The starting design was a helical minibinder of 90 residues, lying against the loops and strands of its target, the internal head protein, mainly through its first and fifth helices. Every complex described here was modelled, and every binding outcome is a prediction drawn from those models.

The target sequence: MYTFDELKAAAQPLLDAMFKARNGGAFENEFFETVFVLEKGRKYHRIVQDTRNKQTGEMFDQRSVAGFLDNDGNILKAAGWKAPAKGIRGNIFNNPENAIDRSGYVRYLR

The starting binder: SREIVKKFVEKKGENLIKEFSEELSEEQKENLRKYFQKLIEAEDLGDIFEDVLNEGKAFPEKLLGDVSPTIEDDFLEVVKLIYLLWKMNQ

In silico complex, binder last:
């Protein structure tokens, strides 16, 4: 079990990997980028994505959930805004890139 | 302007098809091209986007059939970005 501050610091490599994957390929463009922040919860902490205007820095406030972390650093896919889907997809302390697909989404279970 | 949105749609449509070229049939690629051409030609994208926004993943499933969930997610994100750019230019 980790505190939120510990989780936030340790999660940065995952958030950076999501950013890199989500803003390349088909999403690469001169106008927008998707940004990811960890939002504190109780049992689960929400990974929130939003869209930023690359030229102005303004957030569009088009917030959606990109995933969740539990207090052990496990990475979960969202079932909706409030709750994760079943199944651990990875852990922030163990090659977190393996928990996301090539477009930066938390992976589906088989 | 409308030209900025048109160029963005053309580029994102081409990039999406290229990104998944080995995972899409020629029929699926043609359906994507037709959809993005429809966006380019539309006078009011608000009506078109309302249908996509309301249907969620049902829309790319209807358009493409059985494709990987990653393709569906990418499609919806591209459409969202087109919508945001269109709104910015109203």
């Amino acid at each position: 079990m980790y505190t939120f501050d510990e989780l936030k610091a340790a999660a940065q490599p995952l958030l950076d990997a999501m950013f890199k994957a989500r803003n390349g390929g088909a999403f690469e463009n001169e106008f927008f980028e998707t940004v990811f922040v960890l939002e504190k919860g109780r049992k689960y902490h929400r990974i929130v994505q939003d869209t930023r205007n690359k030229q102005t820095g303004e957030m569009f406030d088009q917030r959606s959930v990109a995933g969740f972390l539990d207090n052990d650093g496990n990475i979960l896919k969202a079932a909706g805004w409030k709750a994760p889907a079943k199944g651990i997809r990875g852990n922030i302390f163990n090659n977190p890139e393996n928990a996301i697909d090539r477009s930066g989404y938390v992976r589906y279970l088989r | 302007s409308r030209e900025i949105v048109k160029k963005f749609v053309e580029k994102k449509g081409e990039n999406l098809i290229k990104e998944f070229s080995e995972e899409l049939s020629e029929e699926q690629k043609e359906n994507l091209r037709k959809y993005f051409q429809k966006l380019i030609e539309a006078e009011d994208l608000g009506d078109i986007f309302e249908d996509v926004l309301n249907e969620g993943k049902a829309f790319p499933e209807k358009l493409l059939g059985d494709v990987s969930p990653t393709i569906e997610d990418d499609f919806l994100e591209v459409v969202k970005l087109i919508y945001l750019l269109w709104k910015m230019n109203q």

The binder's Phe8, Leu81, Leu84, Leu85 and Met88 gathered around the target's Phe31 and Phe32. Further along, its Glu23, Asp73 and Asp74 met a target loop carrying Arg102, Ser103, Tyr105 and Tyr108. Each step mutated the best design so far, and only improvements were carried forward. Mutated residues are always the binder's, and the partners they touch are the target's.

The first step combined Glu23→Arg and Leu84→Ile. Glu23 had formed a salt bridge with Arg102, while Leu84 rested on Phe32 and Thr51. Incorporating both was predicted to reduce affinity sharply. Ile84 additionally reached Phe60 and Gln62, but Arg23 put a positive charge beside Arg102, probably turning attraction into repulsion.

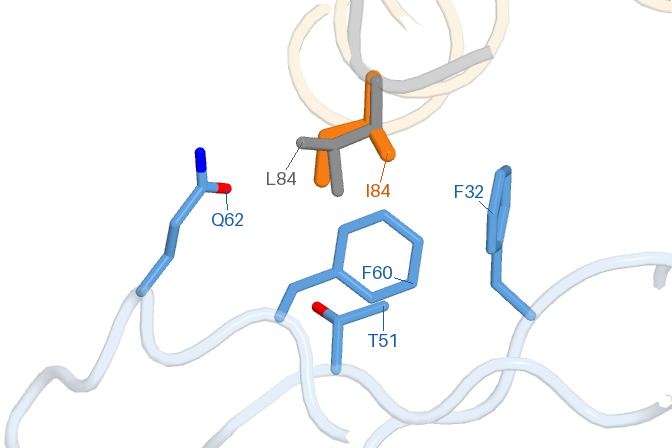
Leu84→Ile is shown with Phe32, Thr51, Phe60 and Gln62, the old side chain in gray, the new in orange and target residues in blue. Each close-up shows one of several predicted models, with close polar atoms joined by dashes; the text counts only contacts that most of the models share.

Next came Pro69→Gly and Val78→Pro, at residues touching Tyr108 and Phe27 respectively. This variant was expected to bind less tightly than the start. Gly69 only grazed Tyr108, and Pro78 had no lasting partner. Lacking a backbone hydrogen to donate, proline may also have disturbed the middle of the fifth helix.

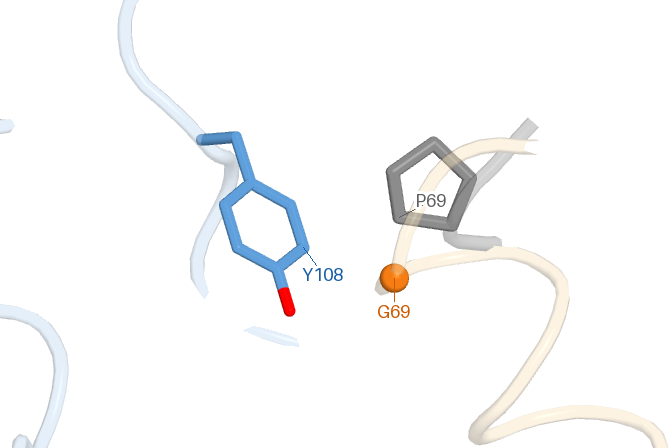
Pro69→Gly is shown beside the target's Tyr108.

Phe8→Met changed a ring lying against Asn29, Phe31 and Phe32, and Asp73→Trp a residue hydrogen-bonded to Tyr105 and Tyr108. The predicted consequence for complex formation was a large loss. The binder could not be placed reliably, so contacts offered no explanation.

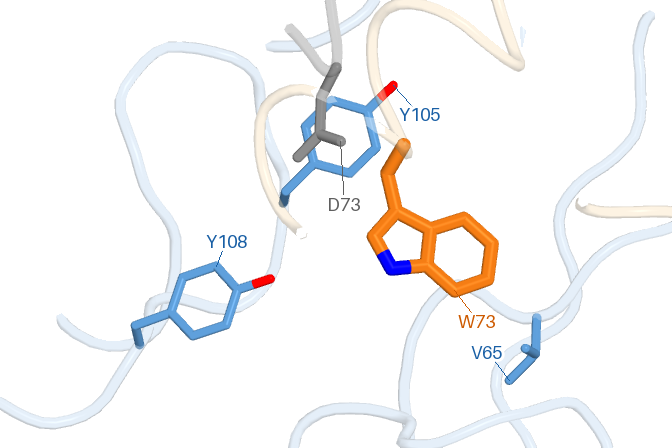
Asp73→Trp appears with the target's Val65, Tyr105 and Tyr108.

Leu16→Lys and Lys80→Glu altered residues that only brushed the target, the first at Ala26, the second at Gln49 and Thr51. In this variant, the modelled interaction was greatly weakened, and no dependable arrangement emerged. The altered charges may have unsettled the binder itself, though that is conjecture.

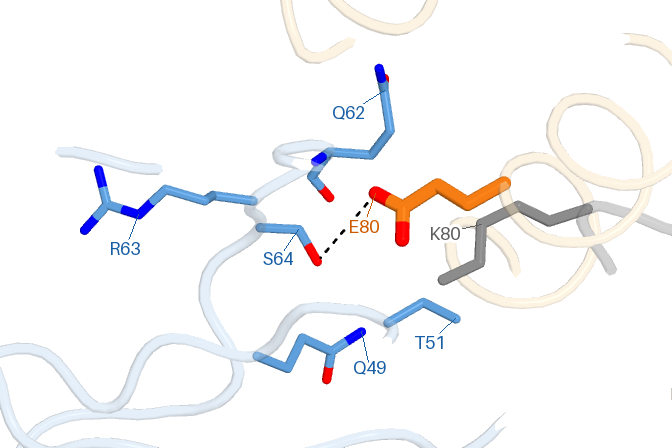
Lys80→Glu appears with the target's Gln49, Thr51 and Gln62.

Asp73→Tyr and Glu77→Ser replaced the aspartate bonded to Tyr105 and Tyr108 and a glutamate lying on Phe27. Once they were made, the computed interaction stayed about as it had been. Tyr73 retained the aspartate's contacts, while Ser77 left Phe27 and merely skimmed Tyr105. Neither negative charge seemed essential.

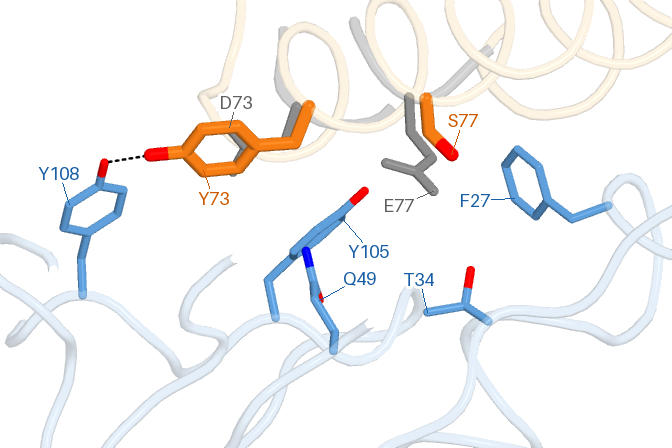
Asp73→Tyr and Glu77→Ser are drawn with the target's Phe27, Tyr105 and Tyr108.

Glu77→Val and Leu85→Val changed one side chain resting on Phe27 and another on Phe31 and Phe32. Following these mutations, the binder was predicted to hold far less tightly, and its position became uncertain. Valine suits helices poorly, so two more in the fifth helix may have been costly.

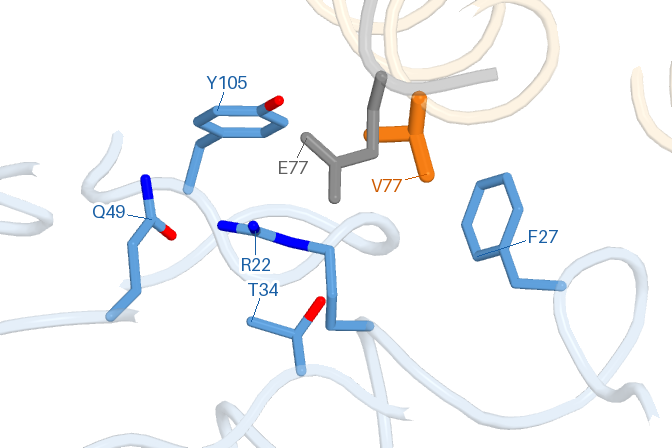
Glu77→Val is drawn near the target's Phe27, Thr34 and Tyr105.

Lys57→Arg altered a hydrogen-bonding partner of Tyr108, and Glu77→Lys reversed the charge beside Phe27. Incorporating the pair lowered predicted affinity. Arg57 kept its bond, and Lys77 stayed on Phe27 while adding a hydrogen bond to Thr34, so the contacts did not explain the decline.

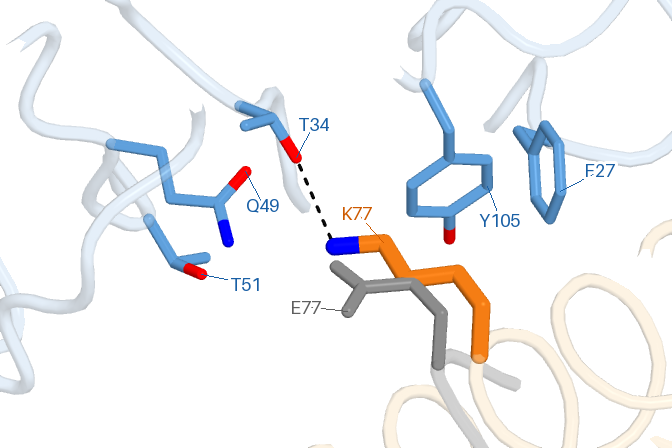
Glu77→Lys is shown with the target's Phe27, Thr34 and Tyr105.

Then came Leu16→Trp, at a residue grazing Ala26, and Pro69→Asn, at one against Tyr108. This variant was expected to bind more weakly than the best design so far. Trp16 reached Phe27 and Asn69 stayed against Tyr108, so added contact again brought no benefit, for reasons that remained unclear.

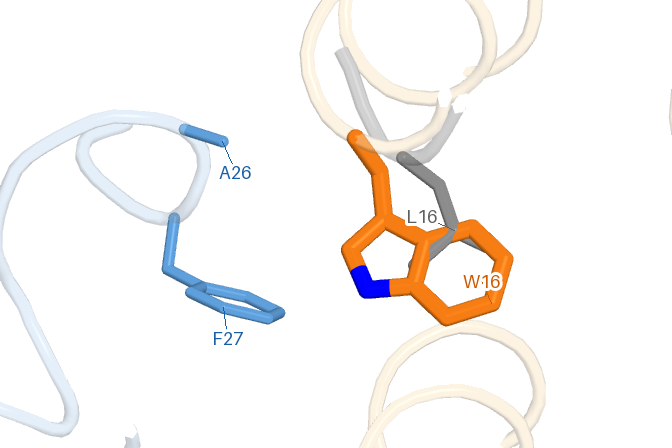
Leu16→Trp appears beside the target's Ala26 and Phe27.

Pro69→Gly returned with Leu81→Gln, replacing the proline on Tyr108 and a leucine on Phe32. The predicted consequence was a gain, and both mutations were carried forward. Gly69 hardly reached Tyr108, while Gln81 stayed on Phe32 and hydrogen-bonded to Asn29. A polar tip may suit this edge of the aromatic patch, although neither mutation was tested alone. Leu84 now also touched Phe60.

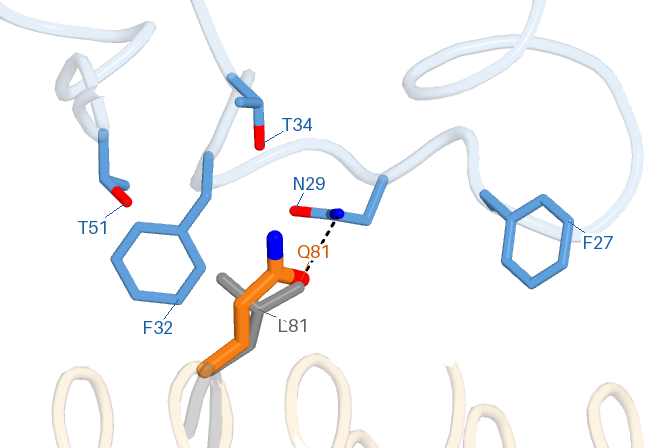
Leu81→Gln is shown with the target's Phe27, Asn29 and Phe32.

Ile4→Met changed a contact with Phe31, and Leu84→Tyr the leucine against Phe32, Thr51 and Phe60. In this variant, the modelled interaction was weakened. Both positions kept their partners, and Tyr84 added Gln62. Elsewhere Asp74 lost a hydrogen bond to Tyr105, perhaps reflecting a shift in how the binder sat.

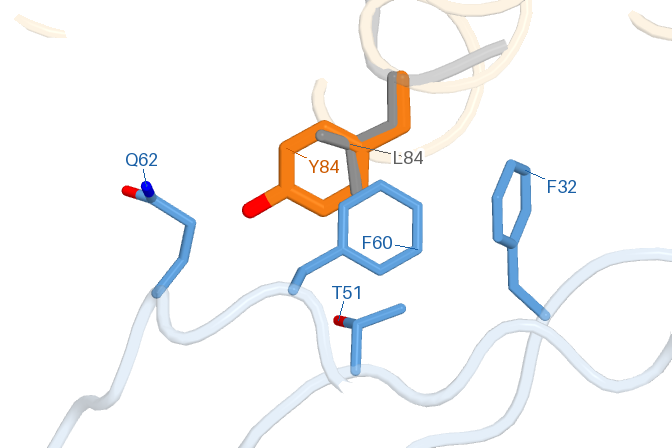
Leu84→Tyr is drawn with the target's Phe32, Thr51, Phe60 and Gln62.

Leu85→Phe and Met88→Leu altered two residues on Phe32, the first also touching Phe31 and the second Phe60. Once they were made, the computed interaction was severely undermined. Phe85 kept both partners, but Leu88 left its rings and only brushed Asn53, and several first-helix contacts disappeared. Methionine's reach may have mattered, or the bulkier Phe85 may have crowded the patch.

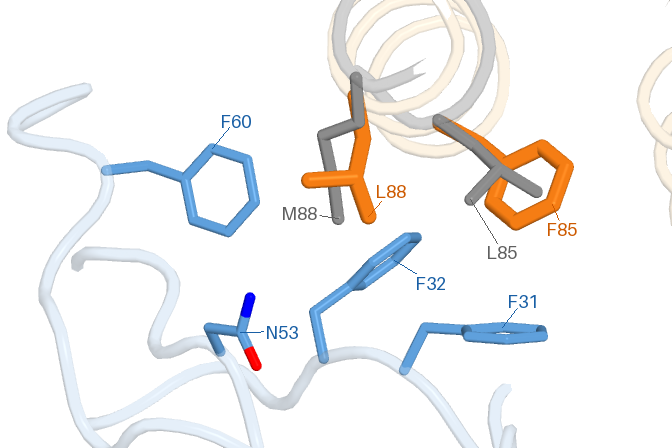
Leu85→Phe and Met88→Leu appear with the target's Phe31, Phe32, Asn53 and Phe60.

Phe8→Asn replaced the ring on Asn29, Phe31 and Phe32. It came with Glu19→Asp, at a residue that by now lay on Phe27 and held Arg102 through a salt bridge and a backbone hydrogen bond. Following these mutations, predicted binding was much looser. Asn8 had no persistent contact, and Asp19 kept only the backbone bond. Both side chains were probably too short to fill their places.

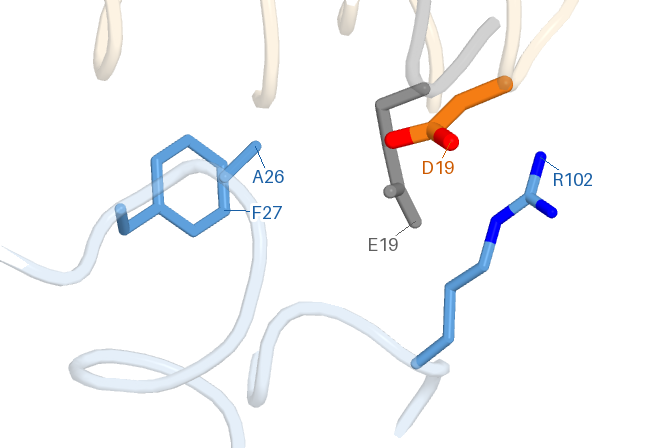
Glu19→Asp is shown near the target's Ala26, Phe27 and Arg102.

Asp73→Glu lengthened the partner of Tyr105 and Tyr108, while Gln81→Asp shortened that of Asn29 and Phe32. Incorporating both left predicted affinity about the same. Glu73 kept its contacts and formed a salt bridge with the target's Lys77, but also approached the negative Asp101. Asp81 stayed on Phe32 without bonding to Asn29. These gains and losses may have cancelled.

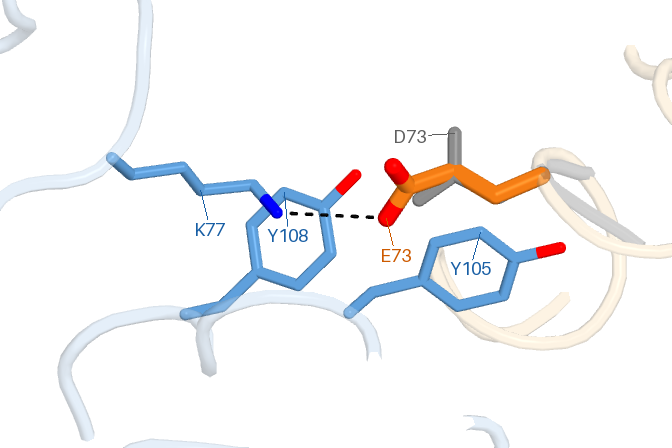
Asp73→Glu is drawn with the target's Lys77, Tyr105 and Tyr108.

Phe8→Tyr added a hydroxyl to the ring against Asn29, Phe31 and Phe32, and Leu84→Phe enlarged the residue on Phe32, Thr51 and Phe60. This variant was expected to bind far less tightly than the best design so far. Phe84 added Gln62, but Tyr8 left Phe31 and only skimmed its other partners, suggesting that this site accommodated a hydroxyl poorly.

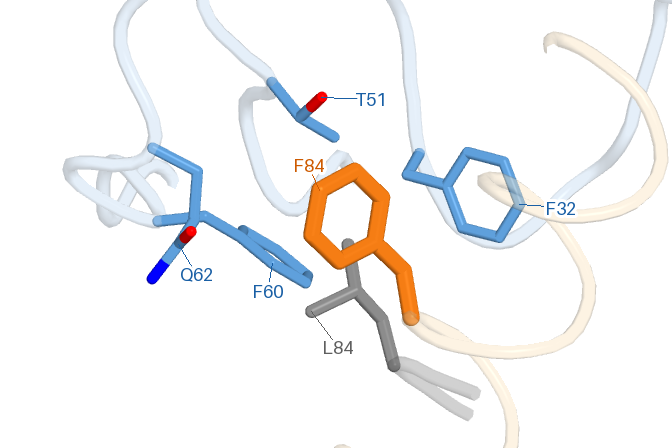
Leu84→Phe appears with the target's Phe32, Thr51, Phe60 and Gln62.

Glu19→Phe replaced the glutamate on Phe27 and Arg102, and Asp74→Thr an aspartate touching Phe27 and bonded to Ser103 and Tyr105. The predicted consequence for complex formation was a gain, and both were carried forward. Phe19 lay against Gly25, Ala26 and Arg102 and kept its backbone bond, while Thr74 retained Phe27 and Ser103. A ring spanning two target loops may have more than repaid the lost salt bridge.

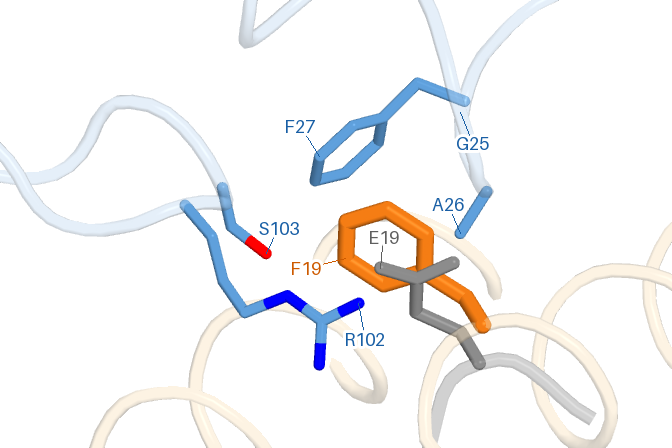
Glu19→Phe is shown with the target's Gly25, Ala26, Phe27 and Arg102.

Phe19→His changed that ring on Gly25, Ala26 and Arg102, and Asp73→Ile the residue bonded to Tyr105 and Tyr108. In this variant, the modelled interaction was roughly preserved. His19 touched Ala26, Phe27 and Arg102 and hydrogen-bonded to Arg102 and Ser103, while Ile73 simply rested on Tyr105. Bonds gained at one position may have offset those lost at the other.

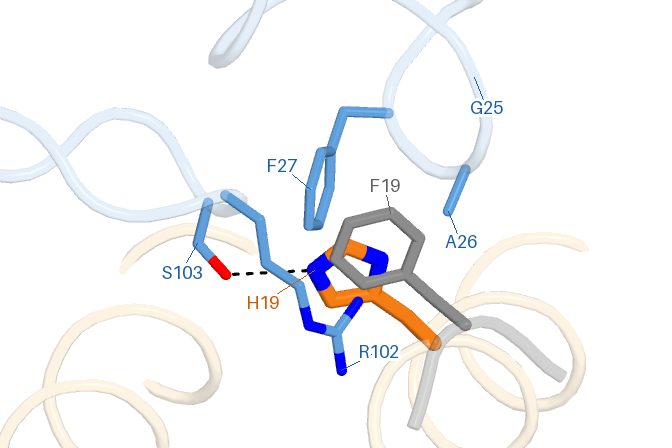
Phe19→His appears with the target's Ala26, Phe27, Arg102 and Ser103.

Phe19→Glu and Asp73→Glu altered the same two residues, one spanning Ala26 and Arg102, the other holding both tyrosines. Once they were made, the computed interaction was undermined. Glu19 regained its salt bridge but lost Gly25. Glu73 again sat near the target's Lys77 and Asp101, now without a bond to Tyr108. Since Glu73 had been tolerated earlier, losing the ring seemed the likelier cause.

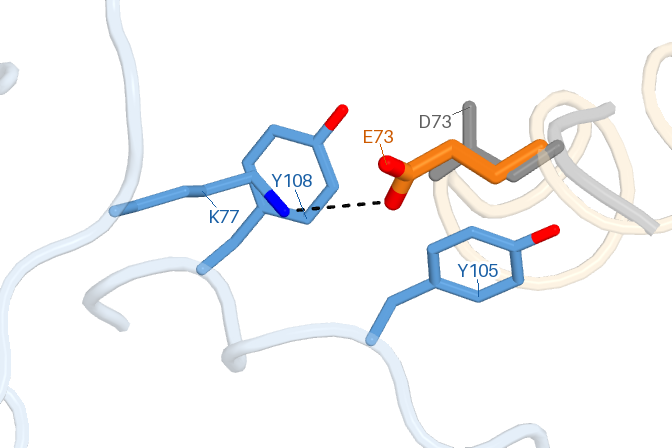
Asp73→Glu is shown among the target's Lys77, Tyr105 and Tyr108.

Phe20→Glu changed a residue grazing Arg102 and Ser103, and Leu84→Trp the leucine on Phe32, Thr51 and Phe60. Following these mutations, the binder was predicted to hold about as tightly as before. Trp84 kept the same partners. Glu20 formed a salt bridge with Arg102 as Glu23 lost its own, apparently an even trade.

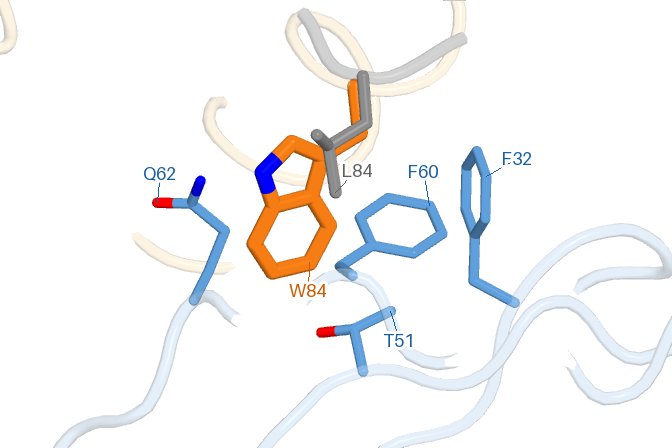
Leu84→Trp is drawn with the target's Phe32, Thr51, Phe60 and Gln62.

Thr74→Asp restored aspartate at the position touching Phe27 and Ser103, and Ile82→Val trimmed a residue with no lasting target contact. Incorporating both left predicted affinity essentially unchanged. Asp74 kept those partners and regained Tyr105, while Val82 still had none. This suggested that the earlier gain owed more to Phe19 than to Thr74.

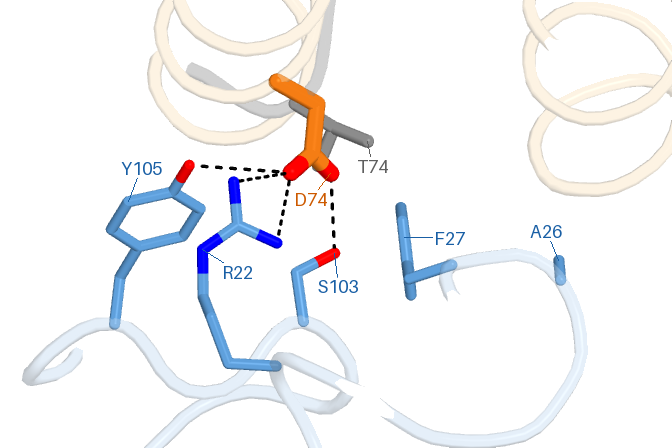
Thr74→Asp appears with the target's Phe27, Ser103 and Tyr105.

The best design overall carried Glu19→Phe, Pro69→Gly, Asp74→Thr and Leu81→Gln. It was predicted to bind far better than the start, through a confidently modelled interface.

Its sequence: SREIVKKFVEKKGENLIKFFSEELSEEQKENLRKYFQKLIEAEDLGDIFEDVLNEGKAFPEKLLGDVSGTIEDTFLEVVKQIYLLWKMNQ

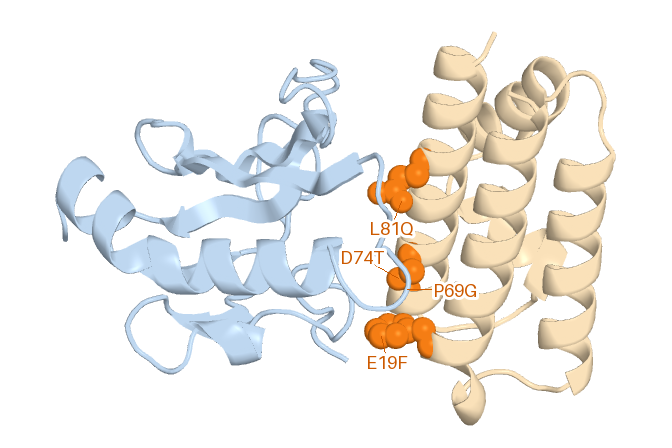
The whole final complex is shown with the target in pale blue, the binder in pale orange and the side chains that differ from the start as orange spheres.

Taken together, the predictions favored a hydrophobic cover for the target's Phe31, Phe32 and Phe60, supplied by the binder's Ile4, Phe8, Leu84, Leu85 and Met88. At its edge, position 81 accepted glutamine or aspartate, and the bond to Asn29 seemed dispensable, being absent from the final model. They also favored a ring at position 19, phenylalanine or histidine, an acidic residue such as Glu23 facing Arg102, and threonine or aspartate at 74 to hydrogen-bond with Ser103. Position 73 tolerated varied side chains against Tyr105, while Lys57 and Thr70 supplied bonds to Tyr108 and Asp101.

Because mutations always came in pairs, individual blame remained an inference. With that caution, the predictions argued against replacing Phe8, Leu85 or Met88, putting proline in the middle of the fifth helix, or setting a positive charge beside the target's Arg102.